Researcher: The site on this target includes a cysteine at the end of a helix, with a pair of arginines just before it and an acidic loop nearby. The protein is a bacterial 3-[(3aS,4S,7aS)-7a-methyl-1,5-dioxo-octahydro-1H-inden-4-yl]propanoyl:CoA ligase, possibly just one domain of it.

The target sequence is: MIISGGENIYPAEVESVMLGHPDVAEAALIGVPDPEWGEVGRAIVVRRPGSALTEAELLAYLRSRLASYKVPKFVVFVEDLPKTGAGKIDRAMLRRCYGNQ

The binder is an antibody Fv, and it starts as: VH: QVQLVQSEAEVKKPGSSVKVSCKASGGSLSKDPFSWVRQAPGQGLEWMGGIILFLRYTNYAQKFQGRVTITADKSTSTAYMELSSLRSEDTAVYYCARYDYWDGLDDEGQTDYWGQGTLVTVSS VL: DIQMTQSPSSLSASVGDRVTITCRASQSIDDELNWYQQKPGKAPKLLIYAAKKLQSGVPSRFSGSGSGTDFTLTISSLQPEDFATYYCQQGWSFPLTFGQGTKVEIK

Co-folded model of the target and the binder:
């Protein structure tokens, strides 16, 4: 759970909406510290092969489907998401790399 | 087992640059970070920076920001560290390492592979 | 950046002694603390990860404890091959940082 400006953001909800985009293969949402909001979301996104999806396009897609405070403030495109041996997204690795502004 | 083999020792003049290579051989190529750590004569270990290829992620210690560039070539399994504007204080052994700092998830027994070290001597 | 402070900087001990080395982080690093051993002319070797977990092939006389900011490496019965320099390192956030090292010498 991410708390932004006193509002609760559940990563699974936002991740589900991102995965609805036809050019998104995988996605994770992590919280990062923010001087204005306490925390904000950062999306870590794997695009489908050959996609030219931009941050602006993904954010526009999310703004039309999510309450404004749930929309990630930042997007990072990566080649793959780190996985644990159980096959789940390794959120500790994402925090180490992308968990600060 | 994975081995990390580094390039040979170098002698450099102040103001020049050095590029040290680190080739991974044997075993599986890693999802783990590659890091560069140096050790000046008689001194402790100092983390310089690291790279995680599939996350498109690099990080440098603030002390080296602007002077260090860390890259990797997946096709040759080789990581590189380039340090510019060399000073005498940069005389050190430079190690590449594959660190595993996972929270004890599925890969029990963290991987820890270090190269043999590359001595870089900076002198007039 | 997270500063790691080790103590002592050096110690002398006899074979069979119990040796304790401490490491303090400038902020909480949960359990993301590693211990390394380094012998002269050699690369460091991982002993303990996640504060308490013993690396494969490391003798059980080595143990780690602590969480948050205060951590301890213990050698329950010092052996001749344990004379080396020991480093802690935090893995919580980049940039990663090492303690200053603790040299363990024969008395």
């Amino acid at each position: 759970m991410i708390i932004s400006g006193g509002e609760n953001i559940y990563p699974a909800e936002v991740e589900s909406v991102m995965l609805g985009h036809p050019d998104v293969a995988e996605a994770a949402l992590i919280g990062v510290p923010d001087p204005e909001w306490g925390e904000v979301g950062r999306a870590i996104v794997v695009r489908r092969p050959g996609s030219a999806l931009t941050e602006a396009e993904l954010l526009a897609y999310l703004r039309s489907r999510l309450a404004s405070y749930k929309v990630p403030k930042f997007v990072v495109f990566v080649e793959d998401l780190p996985k644990t041996g159980a096959g789940k997204i390794d959120r500790a690795m994402l925090r180490r790399c992308y968990g600060n502004q | 087992q994975v081995q990390l083999v580094q390039s040979e020792a170098e002698v450099k003049k102040p103001g020049s640059s050095v590029k040290v290579s680190c080739k991974a051989s044997g075993g599986s190529l890693s999802k783990d970070p590659f890091s560069w750590v140096r050790q000046a004569p008689g001194q402790g270990l100092e983390w310089m920076g690291g790279i995680i290829l599939f996350l498109r992620y690099t990080n440098y210690a603030q002390k080296f920001q602007g002077r260090v560039t860390i890259t990797a070539d997946k096709s040759t399994s080789t990581a590189y560290m380039e340090l510019s504007s060399l000073r005498s204080e940069d005389t050190a052994v430079y190690y590449c390492a594959r660190y595993d700092y996972w929270d004890g998830l599925d890969d029990e027994g963290q991987t820890d592979y270090w190269g043999q070290g590359t001595l870089v001597t900076v002198s007039s | 950046d997270i500063q790691m402070t080790q103590s002592p900087s050096s110690l002398s001990a006899s074979v069979g002694d119990r040796v304790t080395i401490t490491c303090r982080a400038s902020q909480s690093i949960d359990d993301e603390l590693n211990w390394y051993q380094q012998k002269p002319g050699k690369a460091p070797k991982l002993l303990i990860y996640a504060a308490k977990k013993l690396q494969s092939g490391v003798p059980s006389r080595f143990s780690g404890s602590g969480s948050g900011t205060d951590f301890t490496l213990t050698i329950s019965s010092l052996q001749p091959e344990d004379f080396a320099t020991y480093y802690c390192q935090q893995g919580w956030s980049f940039p990663l940082t090492f303690g200053q090292g603790t040299k363990v010498e024969i008395k």

Modeller: Every structure and outcome here comes from computational prediction, and none from an assay. Binder residues are marked HC or LC for the heavy or light chain and numbered sequentially along each. Unmarked residues belong to the target.

Researcher: The first candidate has lysine in place of HC Asp32, a CDR-H1 residue with no lasting hold on the target. What does reversing the charge do?

Modeller: Predicted binding is about the same. The lysine finds no partner either, so its charge probably matters little here. The starting design remains the running best.

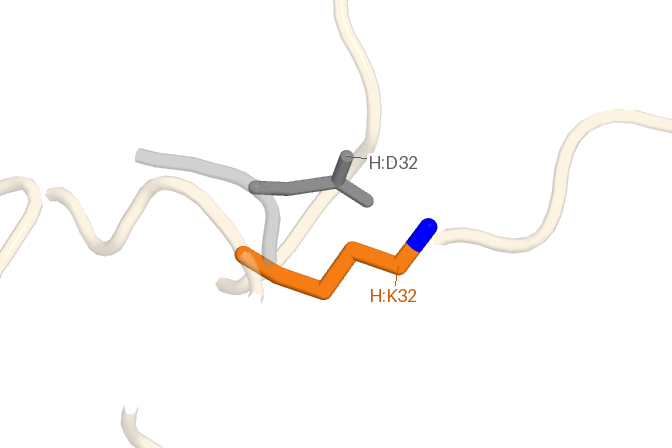
Lysine in place of HC Asp32, with the old side chain gray and the new one orange; target residues, blue in these close-ups, are too distant to appear here. The close-ups each come from a single predicted structure, whose polar contacts are dashed; some don't hold up in repeat predictions, and the text doesn't count them.

Researcher: HC Leu55, in CDR-H2, lies against Val78 and Cys97, and its backbone hydrogen-bonds to Tyr98. What about histidine in its place?

Modeller: That candidate is expected to be a much weaker binder, and it is dropped. It has no reliable docked arrangement from which to read contacts. A likely reason is that this hydrophobic patch suits an aliphatic side chain far more than a flat, polar ring.

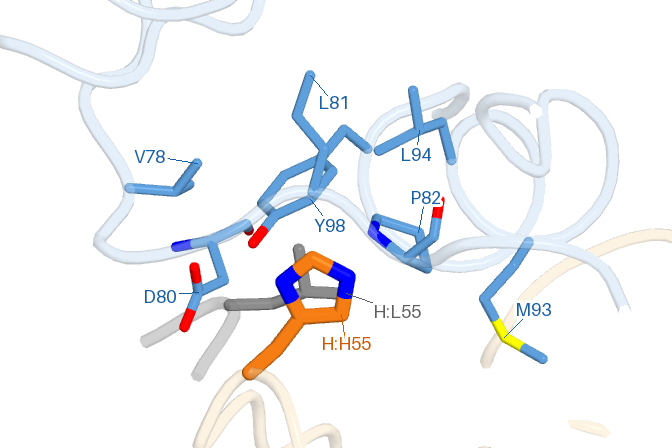
Histidine in place of HC Leu55, among target residues including Val78, Pro82, Leu94 and Tyr98.

Researcher: Next door, HC Phe54 makes backbone-to-backbone hydrogen bonds with Glu79 and Asp80, and rests against Asp80 and Pro82. What happens with alanine in its place?

Modeller: Computed binding goes up, and this becomes the running best. HC Ala54 keeps the backbone bonds and the Asp80 contact, giving up only Pro82, while HC Leu55 now reaches Leu94. The main chain seems to be what counts here, and removing the ring may let the neighbouring leucine settle in more fully.

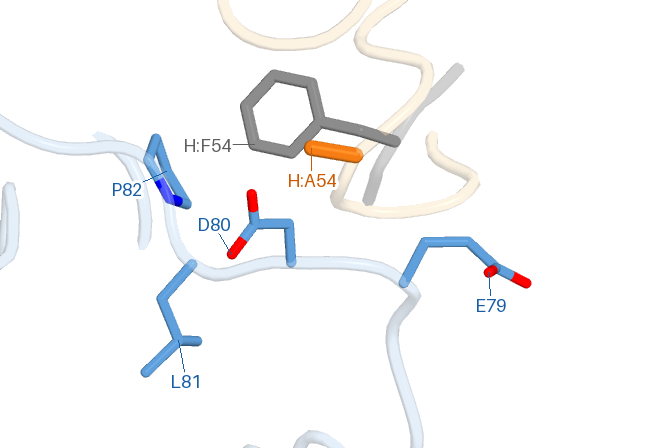
Alanine in place of HC Phe54, beside Glu79, Asp80, Leu81 and Pro82.

Researcher: In CDR-H3, HC Asp106 hydrogen-bonds to the backbone of Gly85. Suppose serine takes its place.

Modeller: Predicted binding hardly moves, so the aspartate stays. The serine makes no persistent contact, which suggests that the lost bond contributes little. An exposed hydrogen bond often gains little over a bond to water.

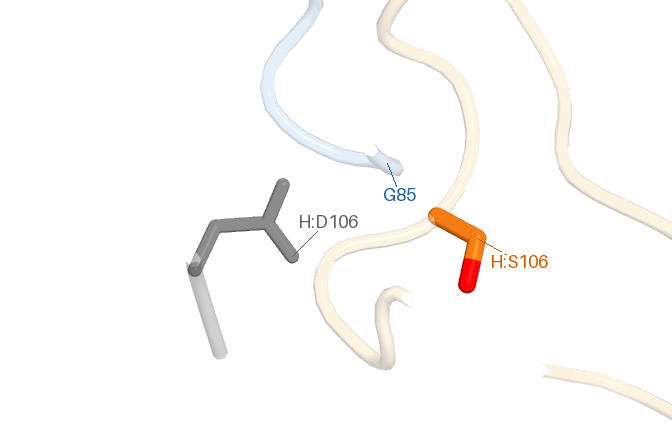
Serine in place of HC Asp106 near Gly85, with the earlier binder overlaid on the new pose.

Researcher: In the same loop, take aspartate in place of HC Leu105 together with tyrosine in place of HC Glu108. The leucine has no regular contact, and the glutamate only grazes Gly85.

Modeller: Computed binding stays level, and neither substitution is kept. Neither new side chain engages the target consistently. Elsewhere, HC Lys31 comes against Asp80 but also close to the like-charged Lys83, and those effects may offset each other.

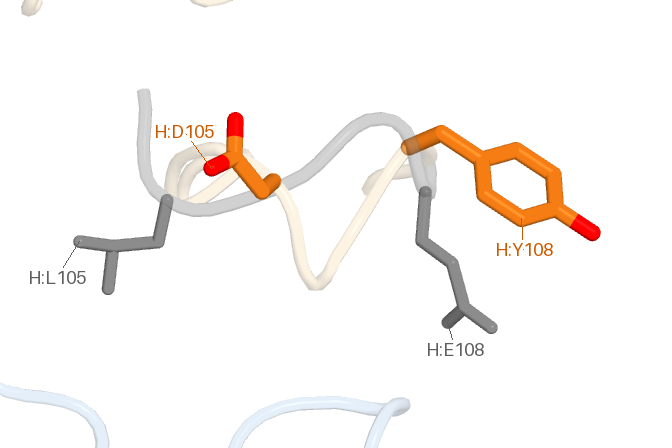
Aspartate in place of HC Leu105 and tyrosine in place of HC Glu108, with the earlier binder overlaid on the new pose and no target residue in range.

Researcher: HC Arg56 lies along Glu79 and forms a salt bridge with it, though it is also near Arg47. HC Tyr57 covers Cys97 and Tyr98. What about asparagine in place of HC Arg56 and aspartate in place of HC Tyr57?

Modeller: Predicted binding is far weaker, and the running best stands. No dependable pose emerges. The pair removes a positive charge beside Glu79 and puts a carboxylate where a ring meets a largely nonpolar surface. Either could be costly, and this candidate cannot separate them.

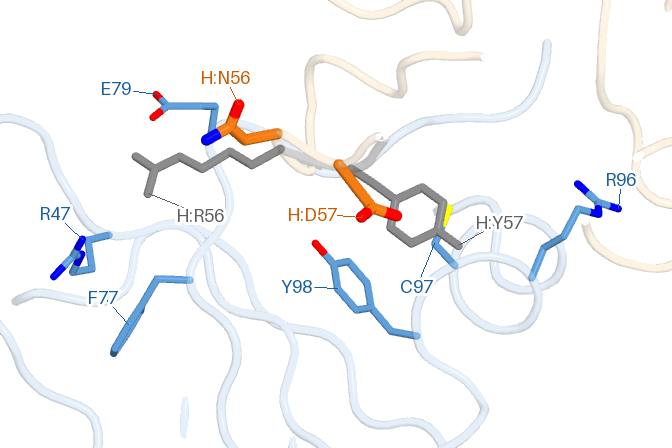
Asparagine in place of HC Arg56 and aspartate in place of HC Tyr57, overlaid on the earlier pose near Arg47, Glu79, Cys97 and Tyr98.

Researcher: HC Ala54 touches Asp80 and has those backbone bonds to Glu79 and Asp80. How does threonine fare in its place?

Modeller: It is expected to be a weaker binder, so alanine is retained. The threonine makes the same contacts, but the pose shifts and HC Arg56 moves away from Arg47. Easing that repulsion ought to help, so the contacts alone do not explain the result. Since phenylalanine also trails alanine, bulk or branching here may hinder how the loop seats.

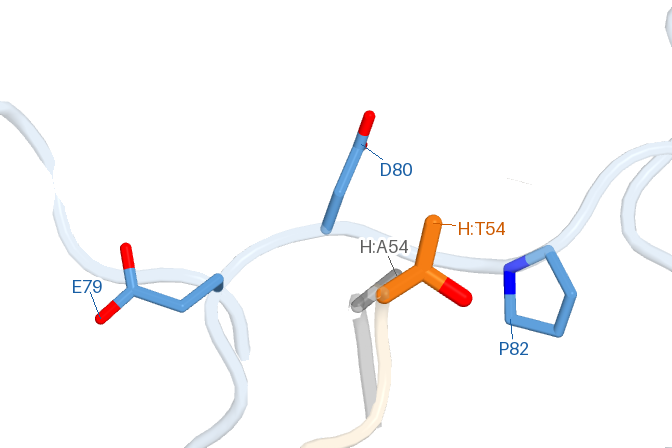
Threonine in place of HC Ala54, beside Glu79, Asp80 and Pro82.

Researcher: And lysine in place of HC Arg56 alone, the residue that pairs with Glu79 near Arg47?

Modeller: There is no real change in computed binding, and the arginine stays. Lysine reproduces the salt bridge, the packing along Glu79 and the closeness to Arg47. A long, positively charged side chain of either kind appears to serve.

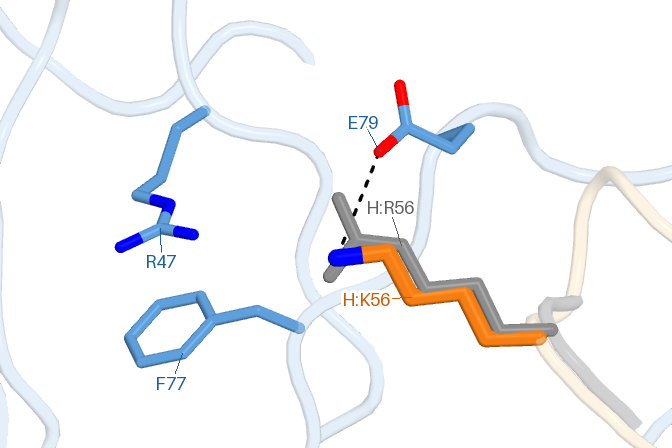
Lysine in place of HC Arg56, with Arg47, Phe77 and Glu79.

Researcher: In CDR-L3, LC Phe94 sits against both Arg96 and Cys97. What does isoleucine do in its place?

Modeller: Computed binding goes down, so the phenylalanine is kept. Isoleucine still meets Arg96 but loses Cys97, and a new contact between HC Leu55 and Met93 does not compensate. The broad ring probably spans both target residues in a way the shorter, branched side chain cannot.

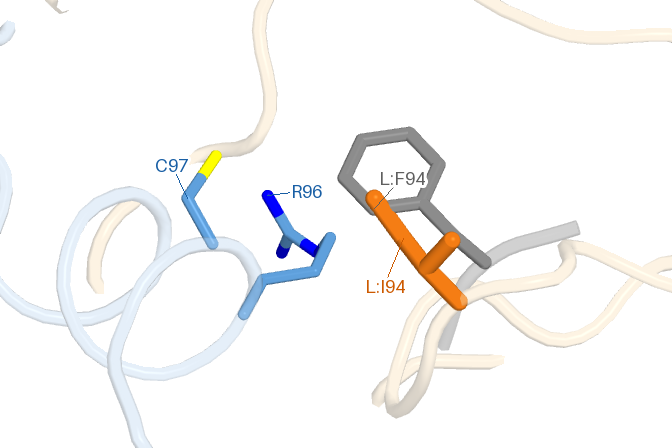
Isoleucine in place of LC Phe94, next to Arg96 and Cys97.

Researcher: LC Gly91 hydrogen-bonds to Arg96 through its backbone. What if alanine replaces it?

Modeller: Predicted binding is essentially unchanged, leaving the running best as it is. LC Ala91 makes the same bond, so there is apparently room for a methyl group without disturbing the main chain.

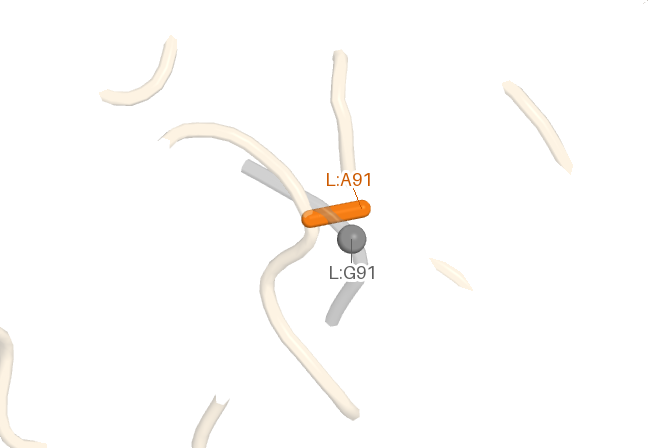
Alanine in place of LC Gly91, with no target residue near enough to draw.

Researcher: HC Tyr101, in CDR-H3, only brushes Met93 and Arg96 in the running best. How about arginine in its place?

Modeller: The candidate is expected to bind about as well, and it is not carried forward. The arginine just reaches Asp90, without forming a salt bridge. It seems to exchange one marginal interaction for another.

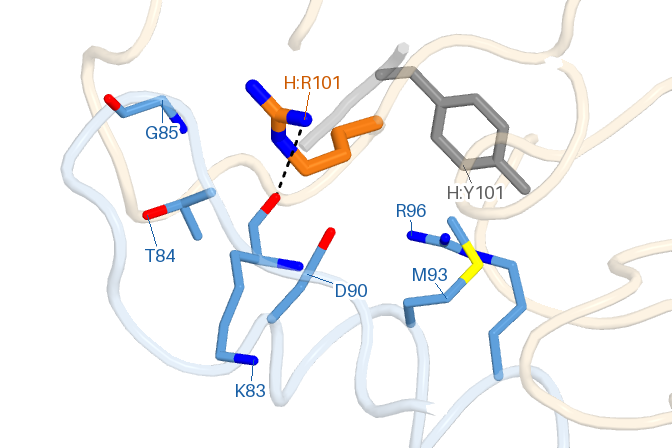
Arginine in place of HC Tyr101, with Thr84, Asp90, Met93 and Arg96 among the target residues shown.

Researcher: Now take lysine in place of that same HC Tyr101, along with leucine in place of HC Tyr57, which covers Cys97 and Tyr98.

Modeller: Predicted binding is weaker, and both are set aside. HC Leu57 still touches Cys97 and Tyr98, HC Lys101 meets Thr84, HC Ile52 gains Cys97 and HC Ala54 gains Pro82. However, the backbone bonds from HC Ala54 to Glu79 and Asp80 disappear, as does the one from HC Leu55 to Tyr98. The added packing probably cannot pay for them. Arginine being tolerated at HC position 101 casts some suspicion on the leucine, but neither substitution is isolated.

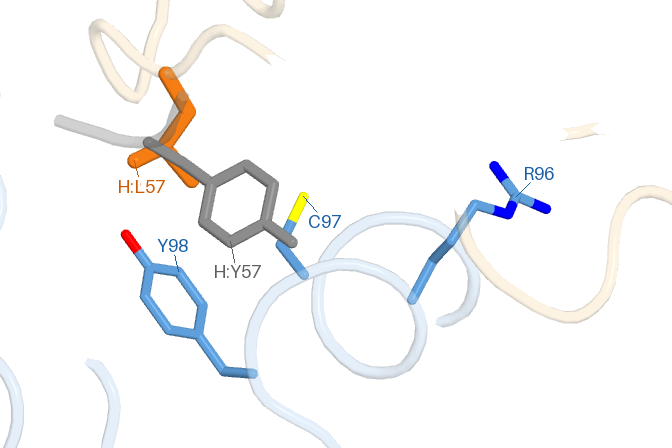
Leucine in place of HC Tyr57, beside Arg96, Cys97 and Tyr98.

Researcher: What about phenylalanine in place of HC Tyr57, over Cys97 and Tyr98, combined with tyrosine in place of HC Glu108, which skims Gly85?

Modeller: This is expected to be a stronger binder, and it becomes the running best with both substitutions. HC Phe57 keeps Cys97 but no longer touches Tyr98, and HC Tyr108 lies against Gly85. A less polar ring may suit the cysteine, while glycine leaves flat backbone exposed for an aromatic side chain to cover. The same tyrosine brings no gain when paired with HC Asp105, though, so the credit belongs to this pair together.

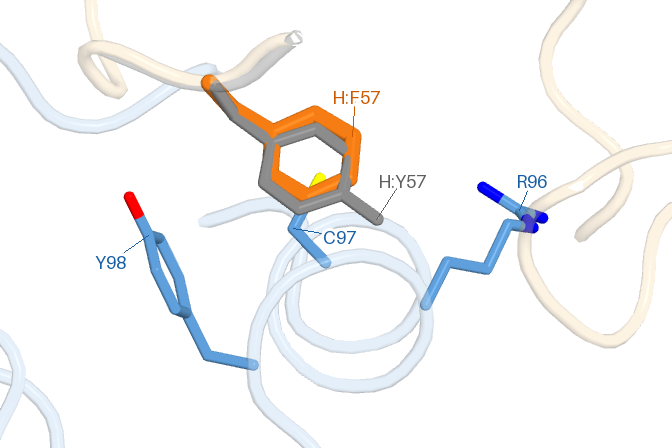
Phenylalanine in place of HC Tyr57, beside Arg96, Cys97 and Tyr98.

Researcher: In that design HC Lys31 forms a salt bridge with Asp80, and HC Asp107 has no settled contact. What follows from leucine in place of HC Lys31 and glycine in place of HC Asp107?

Modeller: Computed binding goes down sharply, and the running best holds. Neither new residue keeps in touch with the target. Losing the salt bridge is a plausible cause, but glycine could also make CDR-H3 more flexible, and the two effects cannot be told apart.

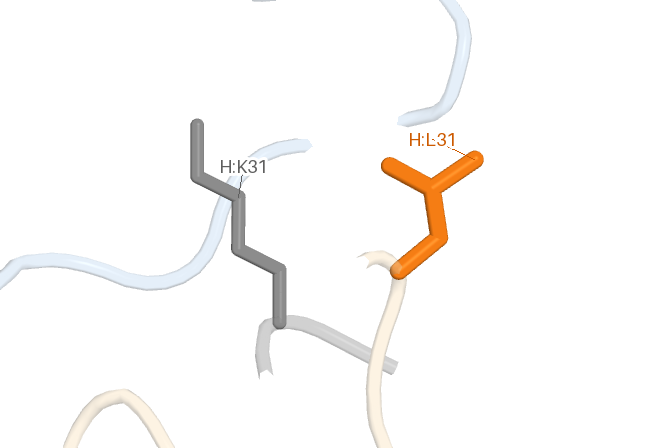
Leucine in place of HC Lys31, with the earlier binder overlaid on the new pose and no target residue in range.

Researcher: Consider serine in place of HC Ala54 and threonine in place of LC Gly91. The alanine touches Asp80 and bonds to the Glu79 and Asp80 backbone, while the glycine's backbone bonds to Arg96.

Modeller: Predicted binding is much the same, so neither is adopted. All those contacts survive. Serine is small and unbranched, which fits the idea that HC position 54 has little use for bulk, and LC position 91 again seems to work through its main chain.

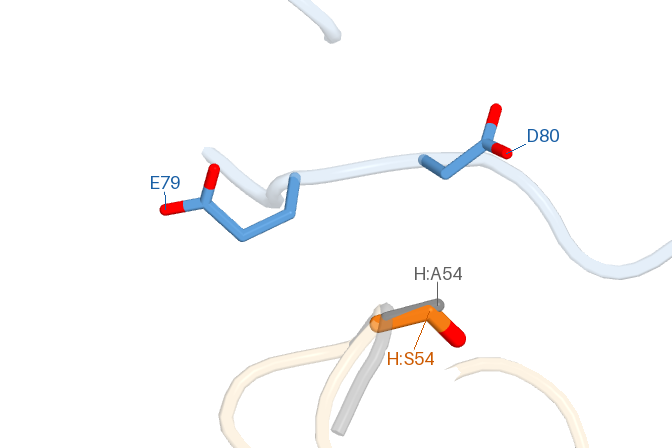
Serine in place of HC Ala54, beside Glu79 and Asp80.

Researcher: HC Asp32 still has no stable partner. What does lysine in its place do in the present running best?

Modeller: Computed binding again shows no clear difference, and the aspartate remains. The lysine stays unengaged, even though its neighbour HC Lys31 pairs with Asp80. Being next to a useful charge in the sequence does not mean facing the same partner.

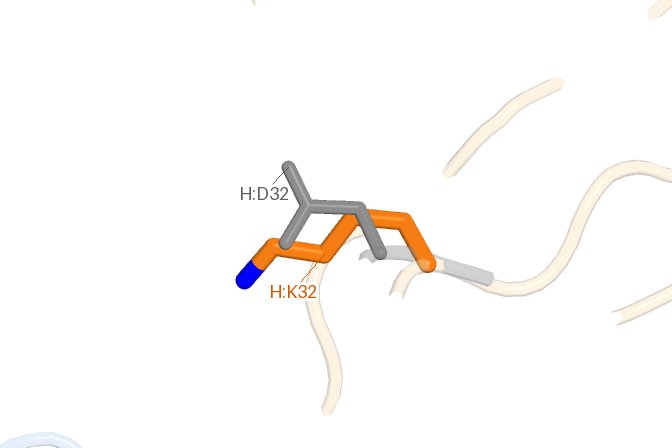
Lysine in place of HC Asp32, with no target residue close enough to show.

Researcher: Which design comes out best overall?

Modeller: The one with alanine in place of HC Phe54, phenylalanine in place of HC Tyr57 and tyrosine in place of HC Glu108. Its predicted binding is stronger than the starting design's, with moderate confidence in the modelled interface.

Its sequence is: VH: QVQLVQSEAEVKKPGSSVKVSCKASGGSLSKDPFSWVRQAPGQGLEWMGGIILALRFTNYAQKFQGRVTITADKSTSTAYMELSSLRSEDTAVYYCARYDYWDGLDDYGQTDYWGQGTLVTVSS VL: DIQMTQSPSSLSASVGDRVTITCRASQSIDDELNWYQQKPGKAPKLLIYAAKKLQSGVPSRFSGSGSGTDFTLTISSLQPEDFATYYCQQGWSFPLTFGQGTKVEIK

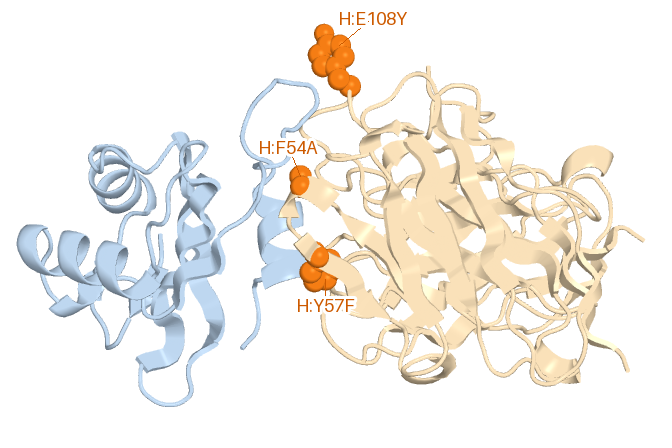
The whole final complex, with the target pale blue, the binder pale orange and the side chains that differ from the start as orange spheres.

Researcher: So what does this target want from a binder?

Modeller: The predictions favor an interface built around CDR-H2. HC position 54 does best with a small residue, alanine or possibly serine, whose backbone pairs with Glu79 and Asp80. HC Leu55 fits against Val78, Pro82, Leu94 and Cys97. A ring is favored at LC position 94, and probably at HC position 57, both meeting Cys97.

Around that core, the favored designs match the target's charges: arginine or lysine at HC position 56 for Glu79, and probably HC Lys31 for Asp80. LC Glu32 pairs with Arg95 and Arg96, and LC Trp92 lies against Arg95, although no candidate varies either. HC Tyr108 may add packing at Gly85, while HC positions 32, 101 and 106 and LC position 91 tolerate the substitutions tried singly.

The predictions argue against bulk or branching at HC position 54, histidine at HC position 55 and isoleucine at LC position 94. They also caution against removing the positive charges that face the acidic loop, putting an acid at HC position 57, or trading the CDR-H2 backbone hydrogen bonds for extra packing, though those warnings rest on paired substitutions.